Tuning a minibinder for DNA polymerase III subunit chi

The target is DNA polymerase III subunit chi from Alteromonadaceae.

Target sequence: MALVTFYAISEATINAHTQTDMRVNSAQNETVSAELATELAMAADLLSEYVVSRKKVTVLCASQAQAESFDDLIWQFPANKFIPHNLYGEGPDMGTPVEIIWHSAFLSMSKLRNTAVVINLSQQFIENINNIKHIIDFVPVDENEKAKARERYKKYKQAGCQLEYKSA

Starting binder: MTERERLEEYIRFLRGHYEKAKRLLAEAEREKEEVEKNLNSPESRKLAEDLKGRVERYKFALIQIAESIEAIKKLL

The predicted pose of the binder on its target:
């Protein structure tokens, strides 16, 4: 069964990431909330750690538009490493270290490409998790979204996943 | 597809990334030059510093992509 790690988003974390160029890189997406921008920044930082460990990562976004924005984002982040990456449906046959997909495309797949880690930016419970070793999820500060994250936690627990909780 | 063919496809993919990084660098350099023509406001000075950082990141990306291509070529 998968390990599911929830990272708690705090006001301090939001403030730290709001001071970066994340908003410049998503200027066409000025409606992106500070919390979502923070989750994107944290996801980009985690990618550096997993790729250094030679783990393939799938980034699951809520929409194709979000996936395209994240694809553009990692051209600039992490600052200390360029990570080869591709959107779902693009890229070489052997794949890249980071593959970016969105929720509706994910639902229509029969299986993920060989991936050790899924970073969940979709705000949705991930179904059919038996082939996934590690899921990264987030707990935002907005009370409505926090309640949704608690429901995902319960569903992962009911599915028999090992759960852990970390501050960002 | 043979292992050699897969590696050659990945090199072509990385060359595509290299060309995109070159375009992004050229765009950031042009924008930085334009902003640097008038640094009278805190906003323009902040933007110039942000663009300087972006230029450096794209230059770093070009070096890393080229190194990856050369490393893979040694496997052929």
């Amino acid at each position: 069964m998968a390990l599911v790690t929830f990272y708690a988003i705090s006001e301090a974390t939001i403030n730290a990431h709001t001071q970066t160029d994340m908003r410049v890189n998503s200027a066409q997406n000025e409606t992106v909330s500070a919390e979502l921008a923070t989750e994107l920044a944290m996801a980009a930082d985690l990618l550096s750690e997993y790729v250094v460990s030679r783990k393939k990562v799938t980034v699951l976004c809520a929409s194709q538009a979000q996936a395209e924005s994240f694809d553009d984002l990692i051209w600039q982040f992490p600052a200390n490493k360029f990570i080869p990456h591709n959107l779902y449906g693009e890229g070489p046959d052997m794949g890249t270290p980071v593959e970016i997909i969105w929720h509706s495309a994910f639902l229509s797949m029969s299986k993920l490409r060989n991936t050790a880690v899924v970073i969940n930016l979709s705000q949705q419970f991930i179904e059919n998790i038996n082939n996934i070793k590690h899921i990264i999820d987030f707990v935002p500060v907005d009370e409505n979204e926090k309640a949704k994250a608690r429901e995902r936690y319960k569903k992962y627990k009911q599915a028999g996943c090992q759960l852990e909780y970390k501050s960002a | 597809m043979t292992e050699r063919e897969r590696l050659e496809e990945y090199i072509r993919f990385l060359r595509g990334h290299y060309e995109k990084a070159k375009r992004l660098l050229a765009e950031a350099e042009r924008e930085k030059e334009e902003v640097e023509k008038n640094l009278n406001s805190p906003e323009s000075r902040k933007l110039a510093e942000d663009l300087k950082g972006r230029v450096e990141r794209y230059k770093f990306a070009l070096i890393q992509i080229a190194e990856s291509i050369e490393a893979i070529k040694k496997l052929l």

All structures and binding changes here are computer predictions, not lab measurements.

Is the E9D+A21G mutant worth pursuing for binding? Prediction: yes, it binds better and becomes the current lead. In the binder's first helix, the shorter Asp9 still touches target Pro92 and hydrogen-bonds to the Asp93 backbone. Gly21, like alanine, only grazes target Trp75. The binder shifts, bringing its Ala61 and Ile65 against Trp75 and pairing its Lys20 with target Asp71, which may explain the gain.

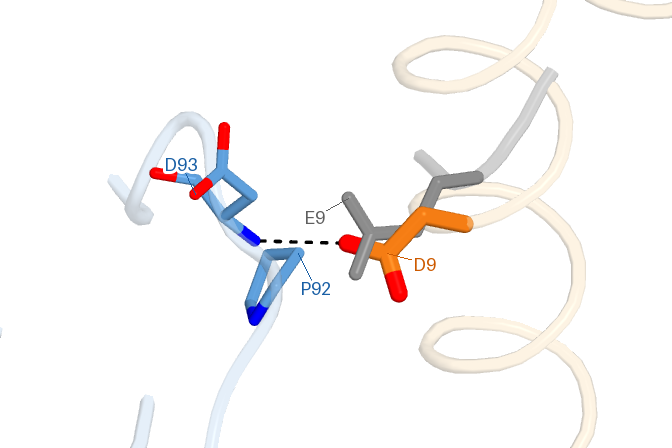
E9D beside target Pro92 and Asp93, with the old side chain gray, the new one orange and target residues blue. Each close-up shows one of several predicted models, with close polar atoms joined by dashes; only those that persist from model to model count as bonds in the text.

Does E31R+R54M weaken binding? Prediction: no, binding looks unaffected, so the lead stays. On the second helix, Met54 gives up arginine's hydrogen bond to target Ser26 but reaches Val24 and Asn25 and makes a backbone hydrogen bond with Gln76. Binder Arg31 newly touches target Gln28. Gains and losses may cancel.

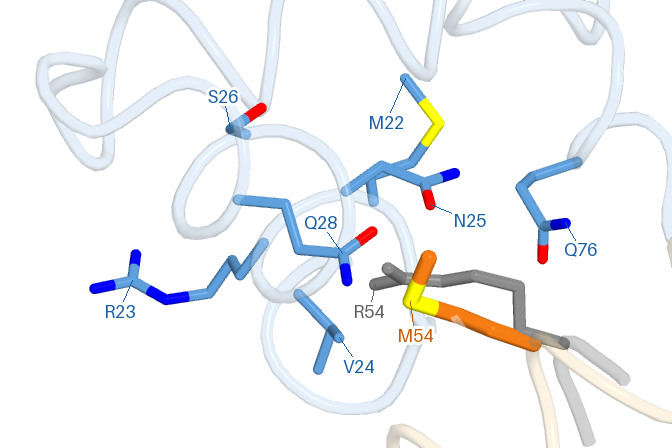
R54M with target Val24, Asn25, Ser26 and Gln76.

Up, down, or flat: binding after F13Y+L24N? Prediction: far down. In the lead, Phe13 nestles among target Asn86, Gly91, Pro92 and Thr96, while Leu24 rests on Trp75. Both substitutions add polarity to hydrophobic contacts, a plausible cost, but the mutant cannot be placed reliably enough to say more.

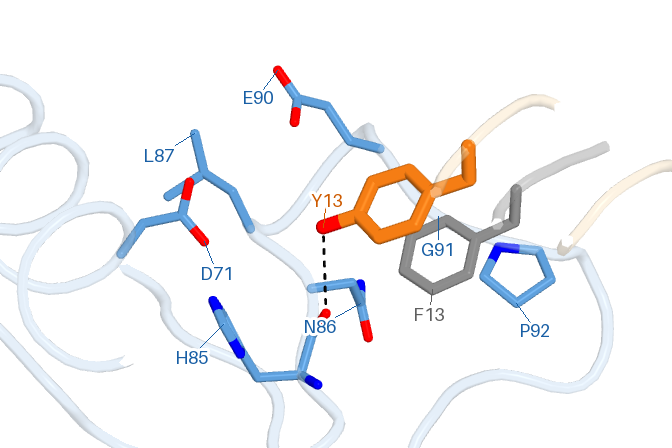
F13Y near target Asn86, Gly91 and Pro92.

Does D50Q+R57Y bind more tightly than the current lead? Prediction: no, binding is weaker. Tyr57 keeps arginine's contact with target Gln76 and Ala79 but not its hydrogen bond to Gln76, and neighboring binder Tyr58 loses Gln76 altogether. Gln50 merely brushes target Met22. A looser hold on Gln76 may be responsible.

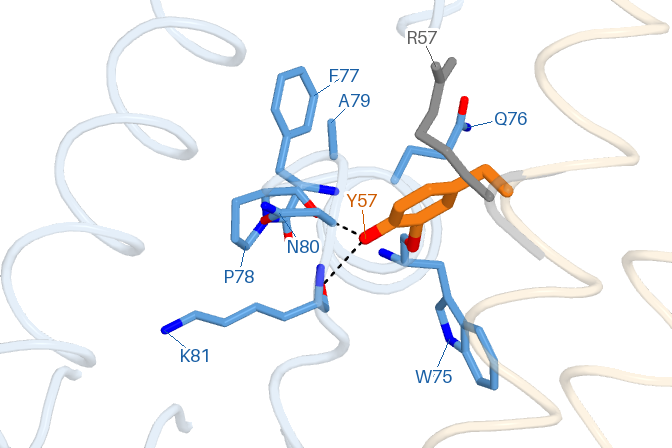
R57Y with target Gln76 and Ala79.

Is E29K+R54Q worth pursuing? Prediction: no, it binds worse. Binder position 29 makes no lasting target contact with either charge. Gln54 still touches target Gln76 but drops the Ser26 hydrogen bond, perhaps without the compensation methionine found.

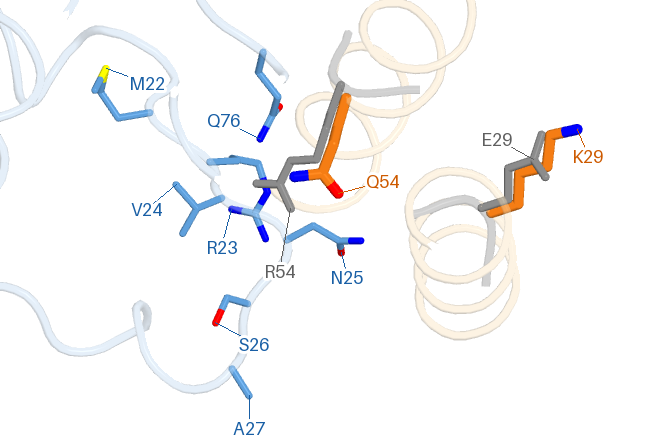
R54Q and E29K, with target Ser26 and Gln76.

Does L24W+D50M weaken binding? Prediction: yes, it does. Binder Trp24 reaches target Asp72 as well as Trp75, and Met50 finds target Asp21. Elsewhere, binder His17 loses its packing against target His85, and binder Arg54 leaves Gln76. The new bulk may disturb the existing fit.

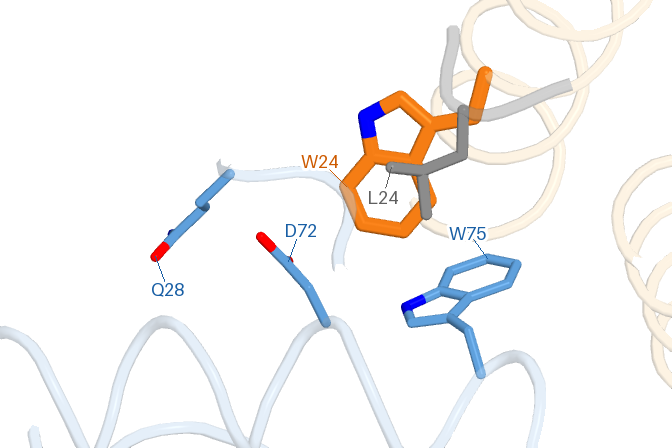
L24W beside target Asp72 and Trp75.

Up, down, or flat after D9E+E31M? Prediction: down. The restored Glu9 makes the same contacts as aspartate with target Pro92 and Asp93, and Met31 hardly reaches target Gln28. Binder Met1 loses touch with Asp93, but the contacts offer little other explanation.

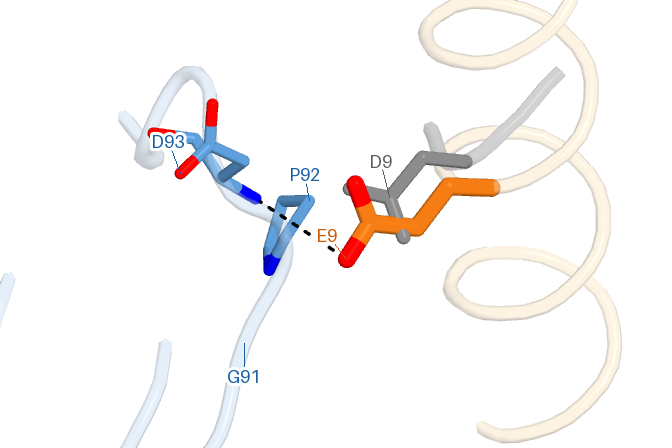
D9E beside target Pro92 and Asp93.

Does F13Y+I65L bind more tightly than the lead? Prediction: no, binding is much weaker. Tyr13 hydrogen-bonds to the backbone of target His85 but loses Asn86, while Leu65 keeps isoleucine's partners, target Trp75 and Phe82. Both F13Y mutants fare badly, suggesting that the extra hydroxyl fits poorly, though neither tests it alone.

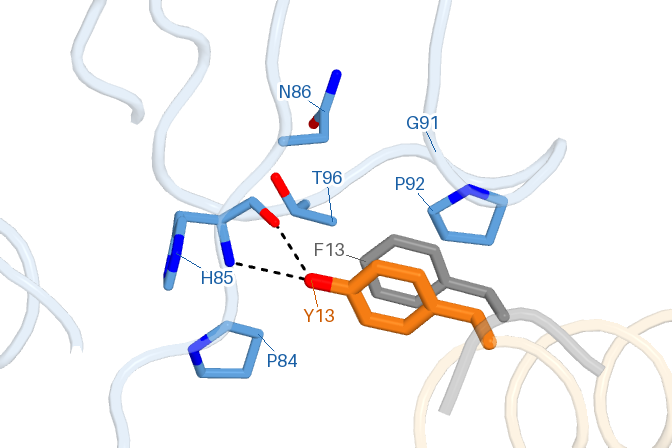
F13Y among target His85, Asn86, Pro92 and Thr96.

Is H17M+S68M worth pursuing? Prediction: yes, it binds better and becomes the current lead. Met17 keeps histidine's contacts with target Trp75, Phe82 and His85, though not its hydrogen bond to the His85 backbone. On the second helix, Met68 reaches target Pro84, where serine had no steady partner. Flexible, nonpolar side chains plausibly suit this ring-rich surface, but either substitution could be responsible.

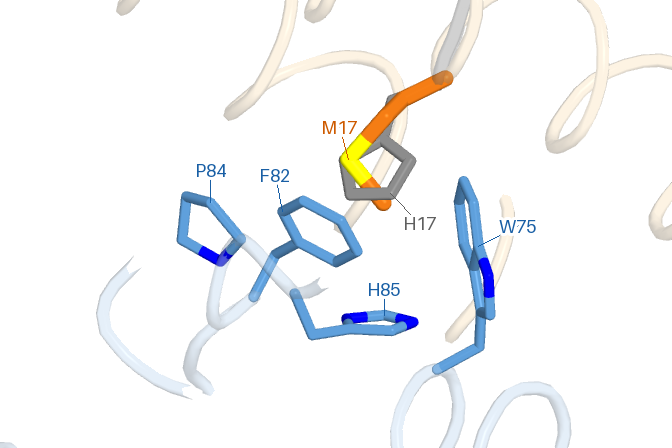
H17M with target Trp75, Phe82, Pro84 and His85.

Does D50Y+R57H weaken binding? Prediction: no, it looks unchanged, and the lead stays. In this lead, Asp50 forms a salt bridge with target Arg23. Tyr50 trades it for contact with Met22 and a hydrogen bond to Ser26. His57 swaps arginine's hydrogen bond to target Gln76 for bonds to the Trp75 and Asn80 backbones. The exchanges seem to balance.

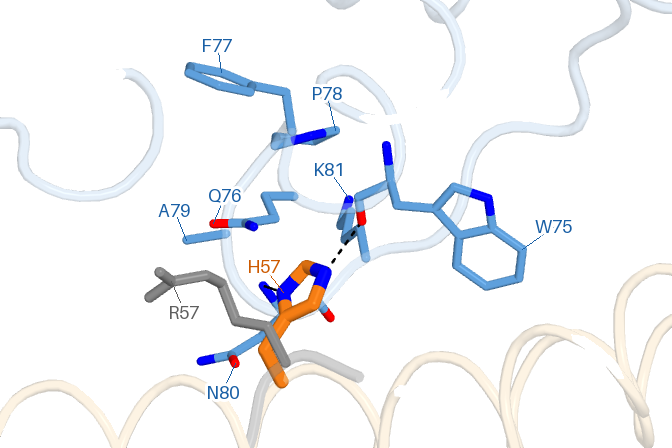
R57H near target Trp75, Gln76, Ala79 and Asn80.

Up, down, or flat after D9V+I65V? Prediction: down. Val9 touches target Met94 but gives up Pro92 and the Asp93 hydrogen bond, and binder Tyr10 loses both Pro92 and Met94. The smaller Val65 still meets target Trp75 and Phe82, so the trouble may lie at the Pro92 loop.

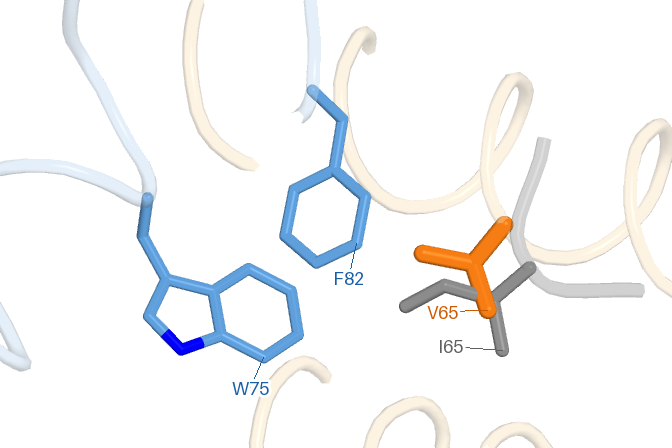
I65V against target Trp75 and Phe82.

Does D9G+A61V bind more tightly than the lead? Prediction: no, binding is essentially unchanged, so neither substitution is kept. Gly9 loses the hydrogen bond to target Asp93 and only skims Pro92. Val61 keeps alanine's contacts with target Trp75 and Phe82, while binder Leu14 and Met17 gain Pro84. That packing may offset the lost bond.

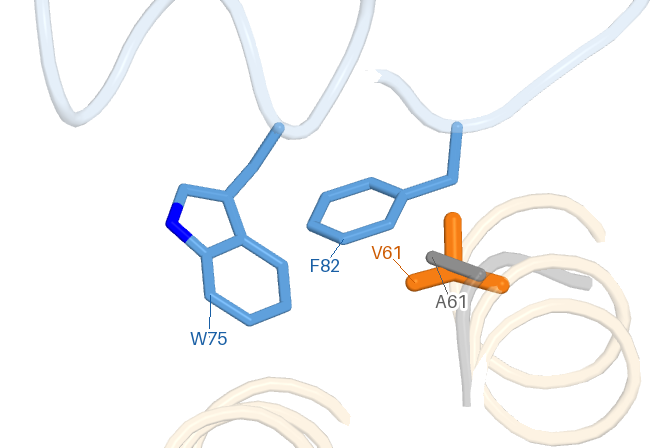
A61V against target Trp75 and Phe82.

Is M17I+D50E worth pursuing? Prediction: no, it binds far worse. Ile17, branched near its backbone, still touches target Trp75 and Phe82 but misses His85. Glu50 loses the salt bridge to target Arg23 and lands near the negatively charged Asp21. The D50Y mutant managed without that bridge, so repulsion or the shorter reach at position 17 seems likelier to matter.

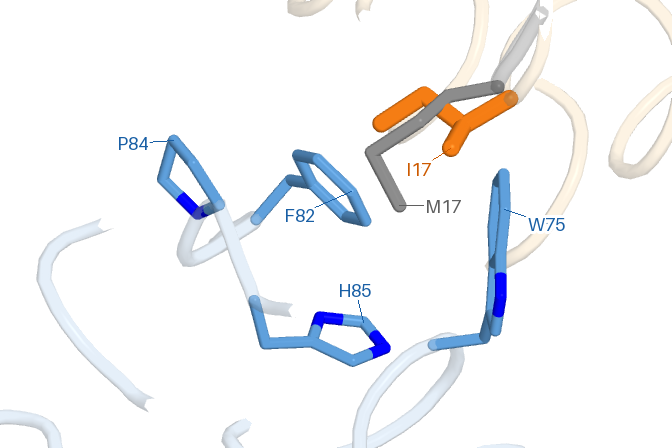
M17I with target Trp75, Phe82 and His85.

Does Y10R+F60Y weaken binding? Prediction: yes, sharply. Binder Tyr10 lies against target Pro92 and Met94, whereas Arg10 finds no stable partner, and binder Asp9 loses Pro92 and Asp93 too. Tyr60 keeps phenylalanine's contact with target Asn80 and adds a hydrogen bond to its backbone. Replacing an aromatic ring with a charge beside nonpolar residues is the likelier cause.

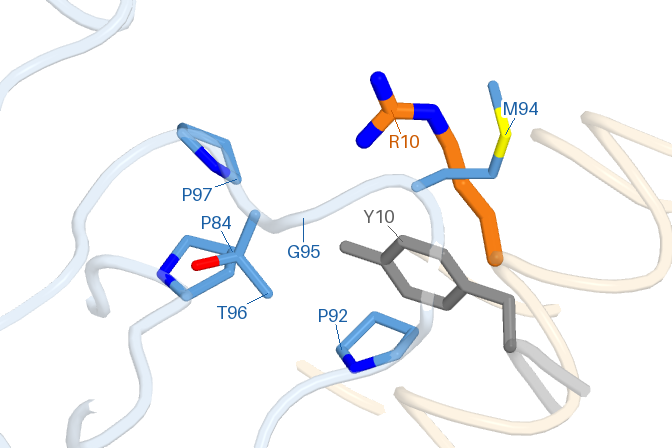
Y10R near target Pro92 and Met94.

Up, down, or flat after Y58N+A61M? Prediction: down. Asn58 replaces tyrosine's packing against target Trp75 and Gln76 with a hydrogen bond to Trp75. The longer Met61 leaves Trp75 for target Asn80 and Lys81 while keeping Phe82, and binder Arg57 loses its bond to Gln76. Leaving Trp75 less covered may be the cost.

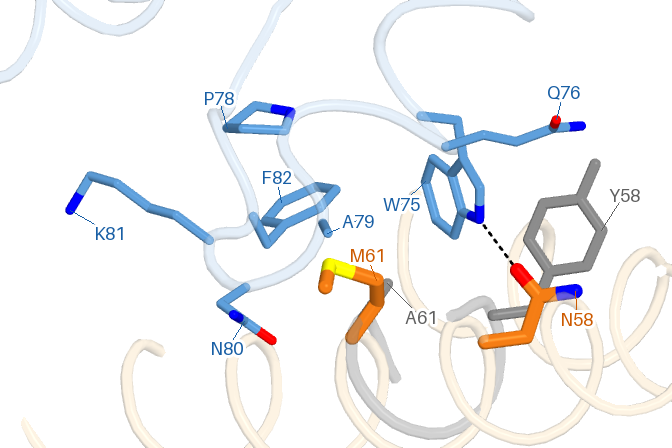
A61M and Y58N around target Trp75, Gln76, Asn80 and Phe82.

The best design overall carries E9D+H17M+A21G+S68M. It has a confidently modelled interface and is predicted to bind far better than the starting binder.

Final binder: MTERERLEDYIRFLRGMYEKGKRLLAEAEREKEEVEKNLNSPESRKLAEDLKGRVERYKFALIQIAEMIEAIKKLL

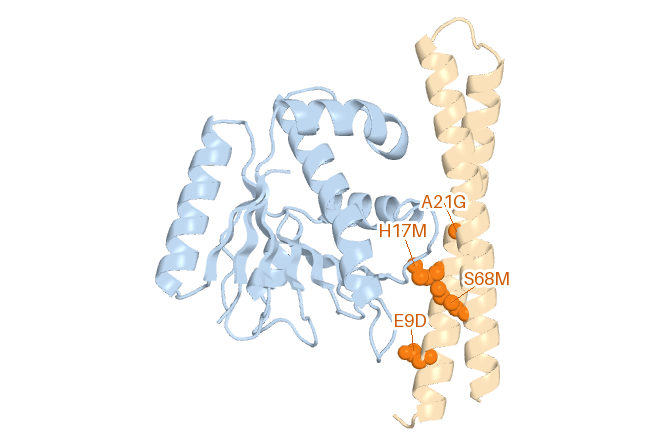
The final complex, with the target pale blue, the binder pale orange and side chains that differ from the start as orange spheres.

What does this target want? Since substitutions come in pairs, single-position preferences are inferences. The predictions favor nonpolar cover over target Trp75, Phe82 and Pro84: methionine at binder positions 17 and 68, Leu24, Tyr58, Ile65, and a small residue, alanine or valine, at 61. At the target's Pro92 loop, they favor aromatic Tyr10 and Phe13, with Asp9 alongside, although its hydrogen bond looks dispensable.

Around that core, the favored design pairs its Lys20 with target Asp71 and Asp72, and its Asp50 with Arg23. Its Arg54 touches Gln76, Phe60 meets Asn80, and Arg57 and Gln64 donate hydrogen bonds to Gln76 and the Phe82 backbone, respectively. Some of this rim appears exchangeable, as mutants with Tyr50, Met54 or His57 hold level.

The predictions argue against tyrosine at binder position 13, arginine at 10, isoleucine at 17, an acidic side chain reaching toward target Asp21, and trading away packing on Trp75 for a hydrogen bond.